# Reshaping a nanobody against the helical face of SRP19

The nanobody covered a mostly helical surface on the signal recognition particle 19 kDa protein (SRP19) from TACK group archaea. Two helices supplied a patch of methionine, leucine, alanine and valine, bordered by lysines and glutamates. Where one helix ended in a loop, its backbone lay open to hydrogen bonding.

Target sequence: MKDYDRIILWLDYFNSKFSRSCGRRVPTNLAVSSPTLEELVEAAKMLGYEVEAYKAKYPKRNYLESGYISIPKTKSKNAVIKEISKALAQVRGMKRQKS

Starting nanobody: QVQLQESGGGLVQAGGSLRLSCAASGYTDGIISMGWYRQAPGKEREFVAAILTDGRTNYADSVKGRFTISRDNAKNTVYLQMNSLKPEDTAVYYCAAVRDVRGDLTYYWGQGTQVTVSS

The predicted pose of the binder on its target:
């Protein structure tokens, strides 16, 4: 007996290589190029979300492999998308600090 | 600004244990999460564990059941107890903190501490 809401967040939402018609949900300056599912999971876990992650093709227009996470809904989907985009940028930025 | 100081790294045999510490100082109001990432030679940095101010914890699947994160809120310090260590746990371990100021998230990173697990 469970009644709960979950939010589905696709990698495509955060991919700076995609137009909005191809699935991007944040402005390009808040997106990262070709995010990986591992990076998305890392960003969400650091923010305290219980994360379920799945590889899948993005519905309706995806000829490339993608993925999504499922997390409990604690606030609006748009608010979560913005929170995750900022965390994802920080995760990506760590990789570039080597030089 | 927030400053993070790691300690506790070192060399240990496979099957052994280490305890890492990370102390936060400076403008620590607004920290919502502290945790650990690691980077092995030739690999991308990966998430290890996090603990939130409300006590919730998250772990990477590769460390569940072997690592335990805990927090001393009075000292703004988190600990990572690493048991049953394997050679693949060899990495530089970075402390991380997330500070939230009115919805703006800022990550802070420590300098890293080396953990080496010999077979």
């Amino acid at each position: 007996m469970k009644d709960y809401d979950r939010i589905i967040l696709w990698l495509d939402y955060f991919n700076s290589k995609f137009s909005r018609s191809c699935g991007r949900r944040v402005p390009t300056n808040l997106a990262v190029s070709s995010p990986t599912l591992e990076e998305l999971v890392e960003a969400a876990k650091m923010l305290g979300y219980e994360v379920e992650a799945y590889k899948a093709k993005y519905p309706k227009r995806n000829y490339l492999e993608s993925g999504y996470i499922s997390i409990p809904k604690t606030k609006s989907k748009n608010a979560v998308i913005k929170e995750i985009s900022k965390a994802l940028a920080q995760v990506r930025g760590m990789k570039r600090q080597k030089s | 600004q927030v400053q993070l100081q790691e300690s506790g790294g070192g060399l240990v045999q496979a099957g052994g244990s280490l305890r890492l510490s990370c102390a936060a100082s400076g403008y620590t109001d607004g920290i919502i999460s502290m945790g650990w990432y690691r980077q092995a030679p030739g690999k991308e940095r990966e998430f290890v564990a996090a603990i939130l101010t409300d006590g919730r914890t998250n772990y990477a699947d590769s460390v569940k059941g072997r690592f335990t994160i805990s927090r001393d809120n009075a000292k703004n310090t988190v600990y990572l107890q690493m048991n049953s260590l394997k050679p693949e746990d060899t990495a530089v371990y970075y402390c991380a903190a997330v500070r939230d100021v009115r919805g703006d998230l800022t990550y802070y990173w420590g300098q890293g501490t080396q953990v080496t697990v010999s077979s």

All structures were computed, and the effect of each substitution on binding was estimated from the modelled interface rather than measured. Each variant was made from the best design so far, called the parent, and compared with it. Residues are numbered sequentially along each chain, without an antibody numbering scheme, and belong to the nanobody unless marked as the target's.

## CDR3 and CDR1 against the two helices

Tyr107Val shortened an aromatic residue in CDR3, the third complementarity-determining loop, that rested against target Ala87 and Gln90. The predicted effect was negative, and the starting design remained the parent. The variant could not be placed reliably on the target, so its contacts were unknown. A short, branched valine probably could not cover the stretch of helix that the ring had reached.

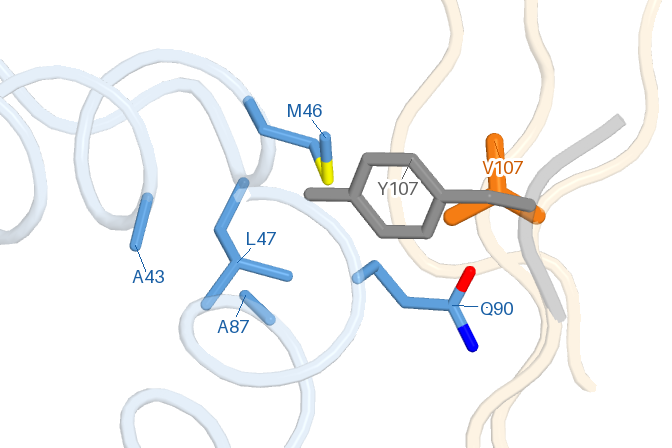
Tyr107Val is shown near target Met46, Ala87 and Gln90, with the old side chain in gray, the new one in orange and target residues in blue. Throughout, dashed lines are the polar contacts of just the one model drawn; the discussion ignores those that don't recur across predictions.

In CDR1, Ser33Tyr replaced a small residue that formed a hydrogen bond to the backbone of target Met46. This substitution had a negative predicted effect, and no dependable binding arrangement emerged. Tyrosine also has a hydroxyl group, but carries it at the far end of a ring, which was probably too bulky for a position so close to the target's main chain.

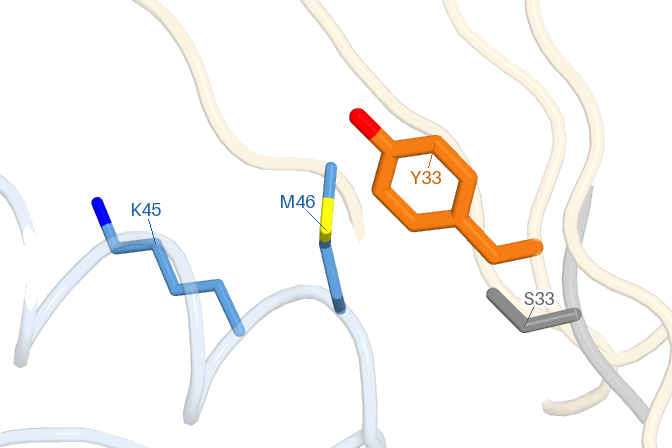
Ser33Tyr is shown beside target Lys45 and Met46.

Met34Ile altered the next CDR1 residue, which only grazed target Met46. The predicted effect was negative, with the nanobody's placement left uncertain. So slight a contact did not explain the result. This side chain usually points into a nanobody's core, so a branched replacement may have disturbed the support beneath the loop.

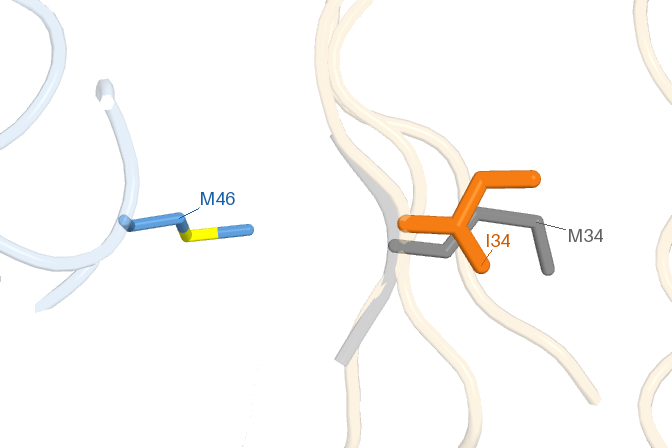
Met34Ile is shown with target Met46.

Asp104Glu lengthened an acidic CDR3 side chain that formed a salt bridge with target Lys86. The predicted effect was neutral, and the parent was kept. Glu104 barely reached the lysine. Elsewhere, Glu44 stopped packing against target Lys95, and Lys64 no longer sat near the like charge of target Lys45. Either these changes offset one another, or the salt bridge contributed little, as is common for ion pairs exposed to water.

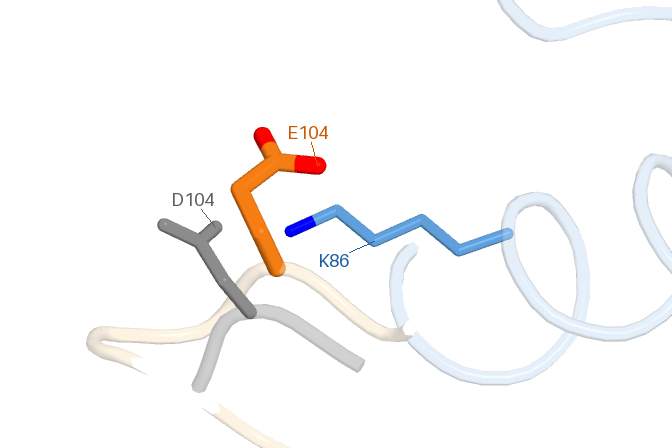
Asp104Glu is shown with target Lys86.

## The loop after the first helix, and the rim of the second

In CDR2, Leu52Met exchanged one hydrophobic residue for another at a position lying against target Leu47 and Gly48. The predicted effect was positive, and this variant became the parent. Met52 touched the same target residues, but its flexible, unbranched chain may have followed the end of the helix more comfortably. Like-charge pairings also disappeared between Glu46 and target Glu38 and between Lys64 and target Lys45, although their part in the gain was unclear.

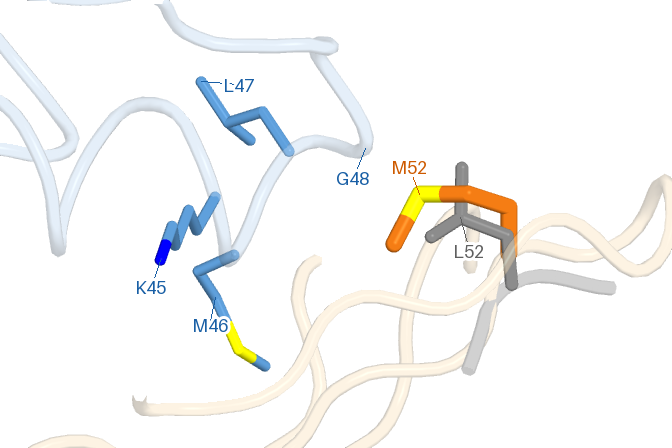
Leu52Met is shown against target Met46, Leu47 and Gly48.

Asn58Asp put a negative charge on a CDR2 residue that packed against target Lys45 and hydrogen-bonded to the backbone of target Lys45 and Tyr49. The predicted effect was strongly negative, and the complex could not be modelled with confidence. Aspartate has almost the shape of asparagine, but its side chain cannot donate a hydrogen bond. Facing backbone carbonyl oxygens, it would probably be repelled, even with a lysine nearby.

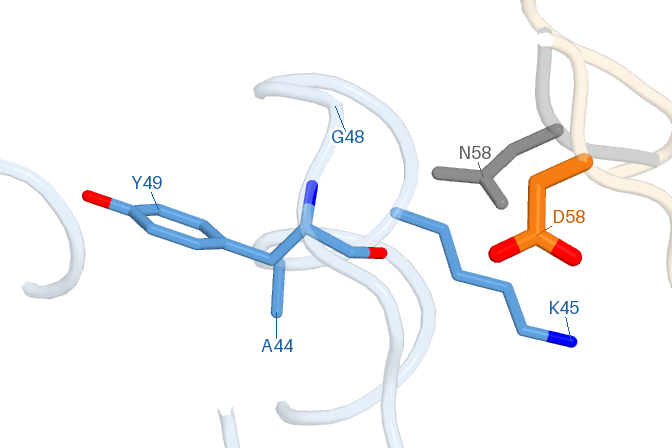
Asn58Asp is shown with target Lys45, Gly48 and Tyr49.

Gly103Leu added a side chain to a CDR3 position that lightly brushed target Lys86. Its predicted effect was negative. Leu103 made a hydrogen bond to that lysine through its backbone, while Arg45 lost a backbone hydrogen bond to target Lys95. The leucine side chain gained no packing of its own, so it may have restricted the loop without offering much in return.

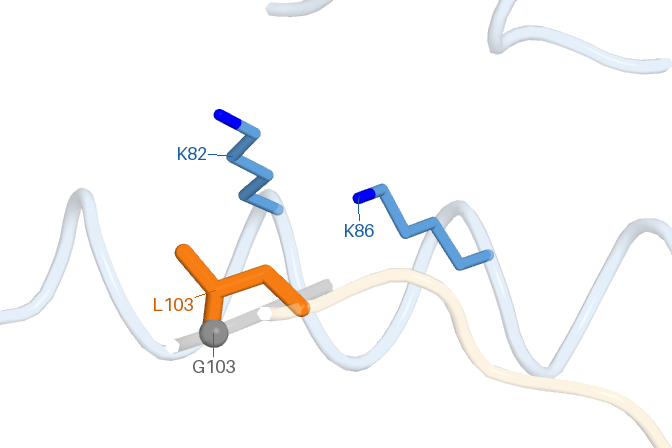
Gly103Leu is shown near target Lys82 and Lys86.

Asn58Gln kept the amide that bonded to the backbone of target Lys45 and Tyr49 but set it one carbon farther out. The effect on predicted binding was negative. Gln58 lay against target Lys45, Gly48 and Tyr49, and its hydrogen bonds now went to the backbone of target Gly48 and Tyr49. Touching more of the target did not help, which suggested that asparagine's shorter reach suited the geometry better.

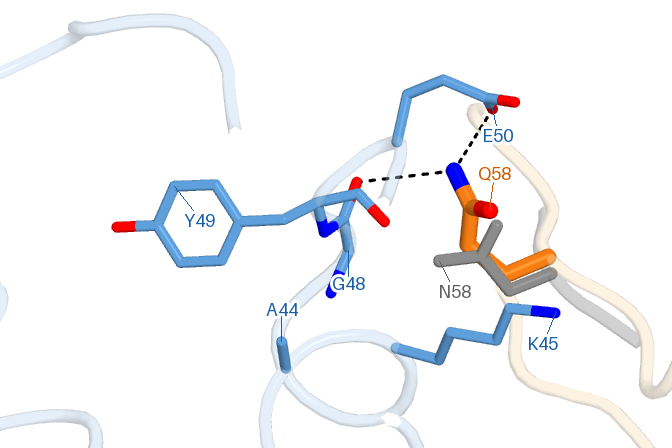
Asn58Gln is shown beside target Lys45, Gly48, Tyr49 and Glu50.

## Around target Met46 and Leu47

Ser33Leu placed a hydrophobic side chain where serine had bonded to the backbone of target Met46. A strongly negative predicted effect followed, and the variant found no trustworthy position on the target. Leucine adds bulk and has no hydroxyl. Together with the tyrosine result, this pointed to a tight space suited to a small polar residue.

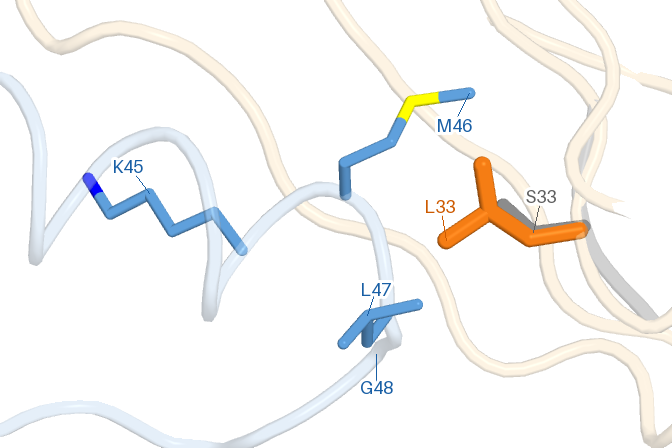
Ser33Leu is laid onto the parent's pose, beside target Lys45, Met46, Leu47 and Gly48.

Ala50Thr enlarged a CDR2 residue whose methyl group sat against target Met46. Here the predicted effect was large and negative. No reliable model showed the new contacts. Tyr37, Phe47 and Val98 also surrounded this target methionine, so threonine may have crowded the enclosure or buried a hydroxyl without a partner.

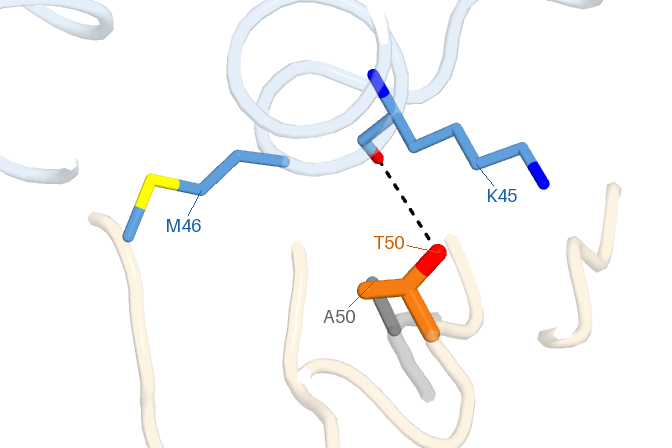
Ala50Thr is shown with target Lys45 and Met46.

Met52Arg brought a positive charge to the residue covering target Leu47 and Gly48. The predicted effect was strongly negative, and the binding arrangement was unresolved. Arginine is flexible like methionine, but its large charged tip is costly to remove from water and probably fitted poorly against this uncharged spot.

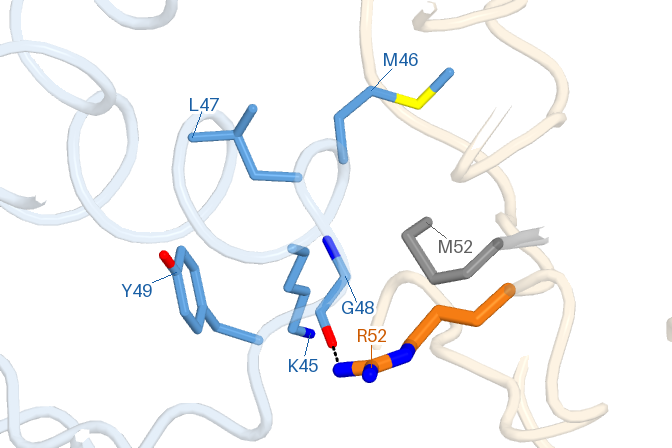
Met52Arg is shown near target Leu47, Gly48 and Tyr49.

Met52Gln offered the same spot, target Leu47 and Gly48, an uncharged polar side chain of about methionine's length. Predicted binding was essentially unchanged, so Met52 stayed. Gln52 kept the contact with target Gly48 and traded packing on target Leu47 for a hydrogen bond to the backbone of target Met46. Across these variants, a slender, uncharged side chain seemed to matter more than hydrophobicity itself.

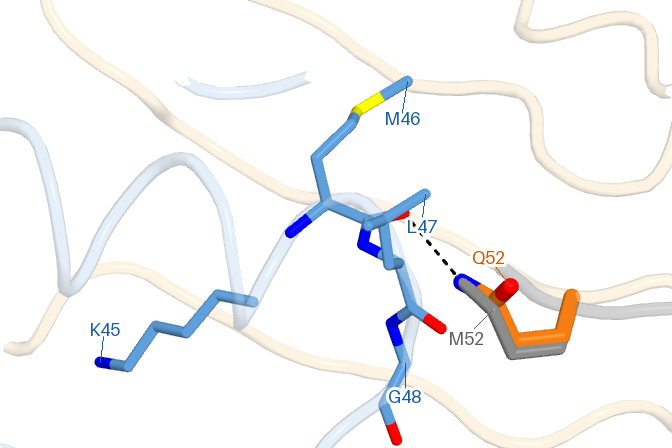
Met52Gln is shown with target Met46, Leu47 and Gly48.

Near the base of CDR3, Val98Lys replaced a compact residue in contact with target Met46 with a long, charged one. The substitution had a strongly negative predicted effect and yielded no convincing complex. Lysine would probably have had to bury its charge among nonpolar groups, with little room for its length.

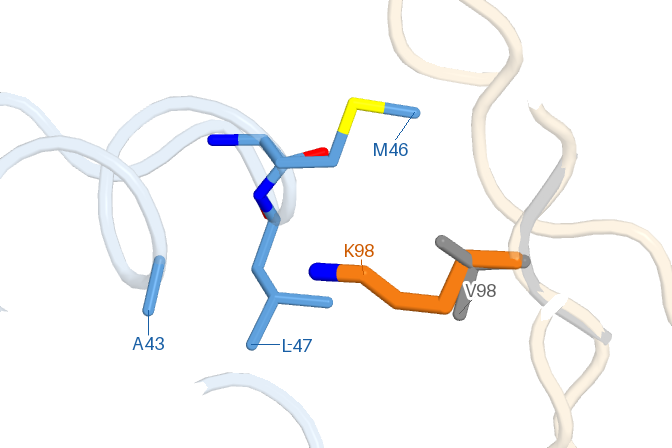
Val98Lys is laid onto the parent's pose, near target Ala43, Met46 and Leu47.

Val98Ala trimmed the same valine, which pressed against target Met46, to a single methyl group. The predicted effect was positive, and the new parent carried both Met52 and Ala98. Alanine only just touched the target methionine, so direct contacts did not explain the gain. Removing bulk may have let neighbouring residues settle more easily. The like-charge pairings of Glu46 with target Glu38 and Lys64 with target Lys45 returned, suggesting that they were no great burden.

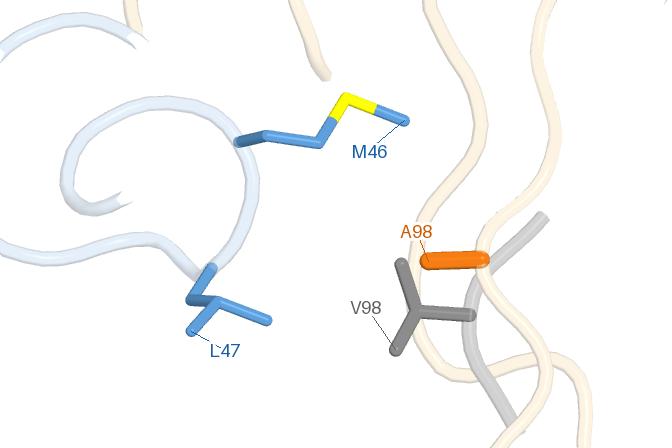
Val98Ala is shown beside target Met46 and Leu47.

## Between the helices and along their borders

Leu105Ile moved the branch point of a CDR3 side chain that lay against target Lys86 and Ala87. The predicted effect was negative. Ile105 made only glancing contact with target Leu47, Glu83, Lys86 and Gln90, and a regained salt bridge between Asp104 and target Lys86 did not compensate. Branching next to the backbone probably kept isoleucine from filling the space that leucine had occupied.

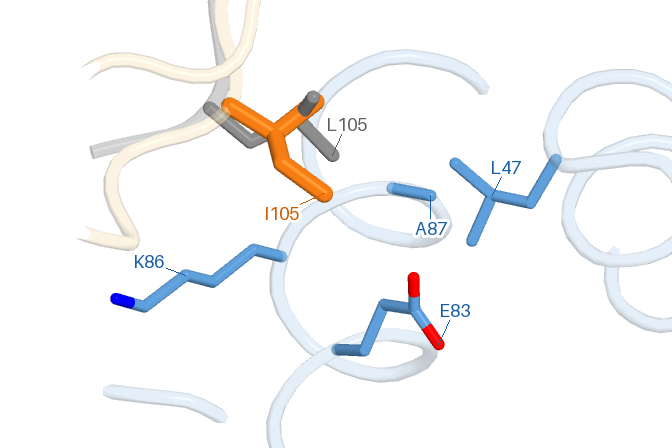
Leu105Ile is shown among target Leu47, Glu83, Lys86 and Ala87.

Tyr107Phe removed the hydroxyl from a residue that, in this parent, covered target Met46, Ala87 and Gln90 and bonded to that glutamine through its backbone. The predicted effect was neutral, and tyrosine was retained. Phe107 preserved all those contacts, although Asp61 lost a salt bridge with target Lys45. Set beside the earlier valine variant, this suggested that the ring did the useful work and the hydroxyl was dispensable.

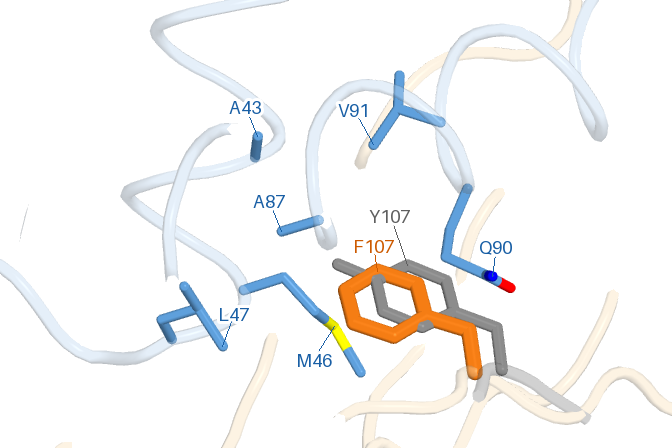
Tyr107Phe is shown against target Met46, Ala87, Gln90 and Val91.

Ile32Arg put a long, positively charged side chain at a CDR1 position that scarcely reached target Leu47. Its predicted effect was positive, and Arg32 joined Met52 and Ala98 in the parent. The arginine packed against target Leu47, hydrogen-bonded to its backbone and formed a salt bridge with target Glu83. Having partners for both its stem and its tip probably outweighed the nearby positive charge of target Lys75. Farther away, Tyr37 and Tyr107 gained contact with target Val91, while Arg45 lost its backbone hydrogen bond to target Lys95.

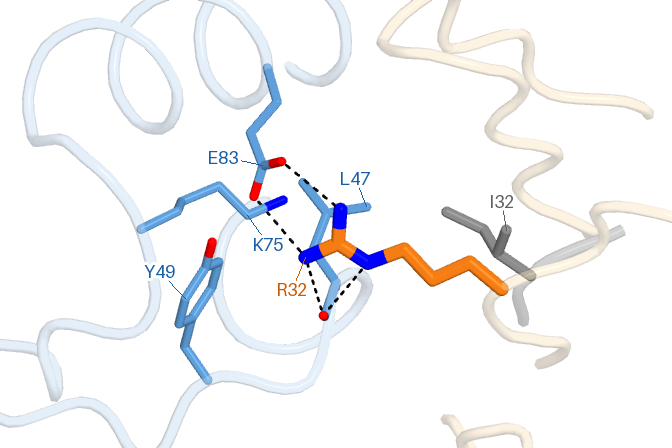
Ile32Arg is shown with target Leu47, Tyr49, Lys75 and Glu83.

Asn58Glu introduced both extra length and a negative charge where asparagine bonded to the backbone of target Lys45 and Tyr49. The predicted effect was strongly negative, leaving no well-defined complex to inspect. Both acids had now fared much worse than asparagine, whereas glutamine had cost less. The likeliest reading was that this site needed a hydrogen-bond donor first and the proper length second.

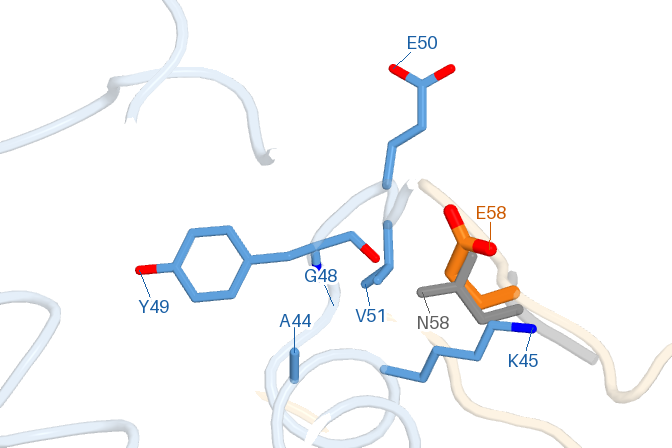
Asn58Glu is shown near target Lys45, Gly48, Tyr49 and Glu50.

Leu105Arg replaced a residue that now nestled against target Leu47, Lys86 and Ala87 and bonded through its backbone to target Gln90. The effect on predicted binding was large and negative, and the variant's position on the target was uncertain. Arginine probably spoiled a close nonpolar fit while bringing positive charge near target Lys86. As with isoleucine, the result suggested a site matched to leucine's shape.

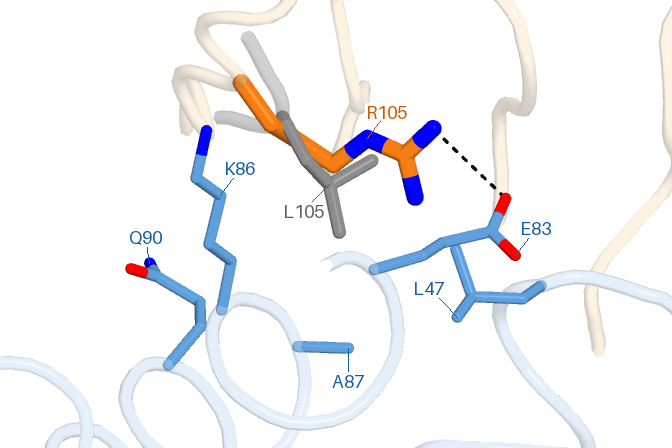
Leu105Arg is shown among target Leu47, Glu83, Lys86, Ala87 and Gln90.

## The interface as a whole

The best design carried Ile32Arg, Leu52Met and Val98Ala. Relative to the starting nanobody, their combined predicted effect was strongly positive, and the interface was modelled with confidence.

Final nanobody: QVQLQESGGGLVQAGGSLRLSCAASGYTDGIRSMGWYRQAPGKEREFVAAIMTDGRTNYADSVKGRFTISRDNAKNTVYLQMNSLKPEDTAVYYCAAARDVRGDLTYYWGQGTQVTVSS

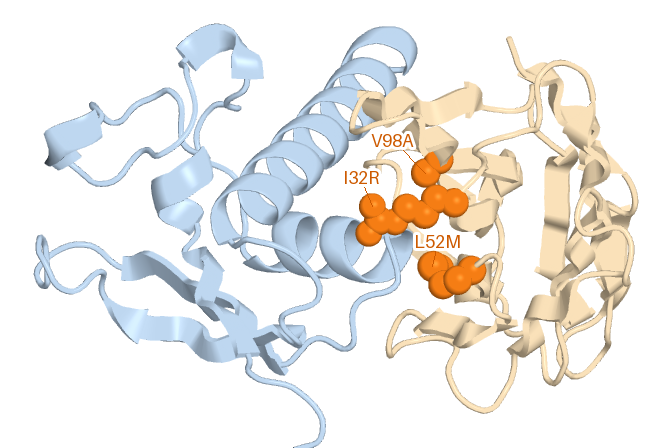
The whole final complex is shown with the target in pale blue, the nanobody in pale orange and the side chains that differ from the start as orange spheres.

The predictions favored a binder that enclosed target Met46 without crowding it. Tyr37, Phe47 and Tyr107 supplied aromatic walls, while alanine was the best residue tried at positions 50 and 98. Along the second helix, the preferred side chains were leucine at 105 and an aromatic ring, tyrosine or phenylalanine, at 107. Framework residues Arg45 and Trp109 extended the contact to target Met94, although they, like Tyr37 and Phe47, were never varied.

At the end of the first helix, the predictions favored hydrogen bonds to the target's backbone from side chains of the proper reach: serine at 33, asparagine at 58 and arginine at 32, which also paired with target Glu83. Position 52 suited a flexible, uncharged residue such as methionine or glutamine. Met34 and Gly103 were better kept than replaced, despite contributing little packing against the target.

The changes to avoid, by these predictions, were added bulk at 33 or 50, an acid at 58, and a positive charge at 52, 98 or 105. A new charge helped only where the model gave it an opposite charge to meet, together with packing and a hydrogen bond.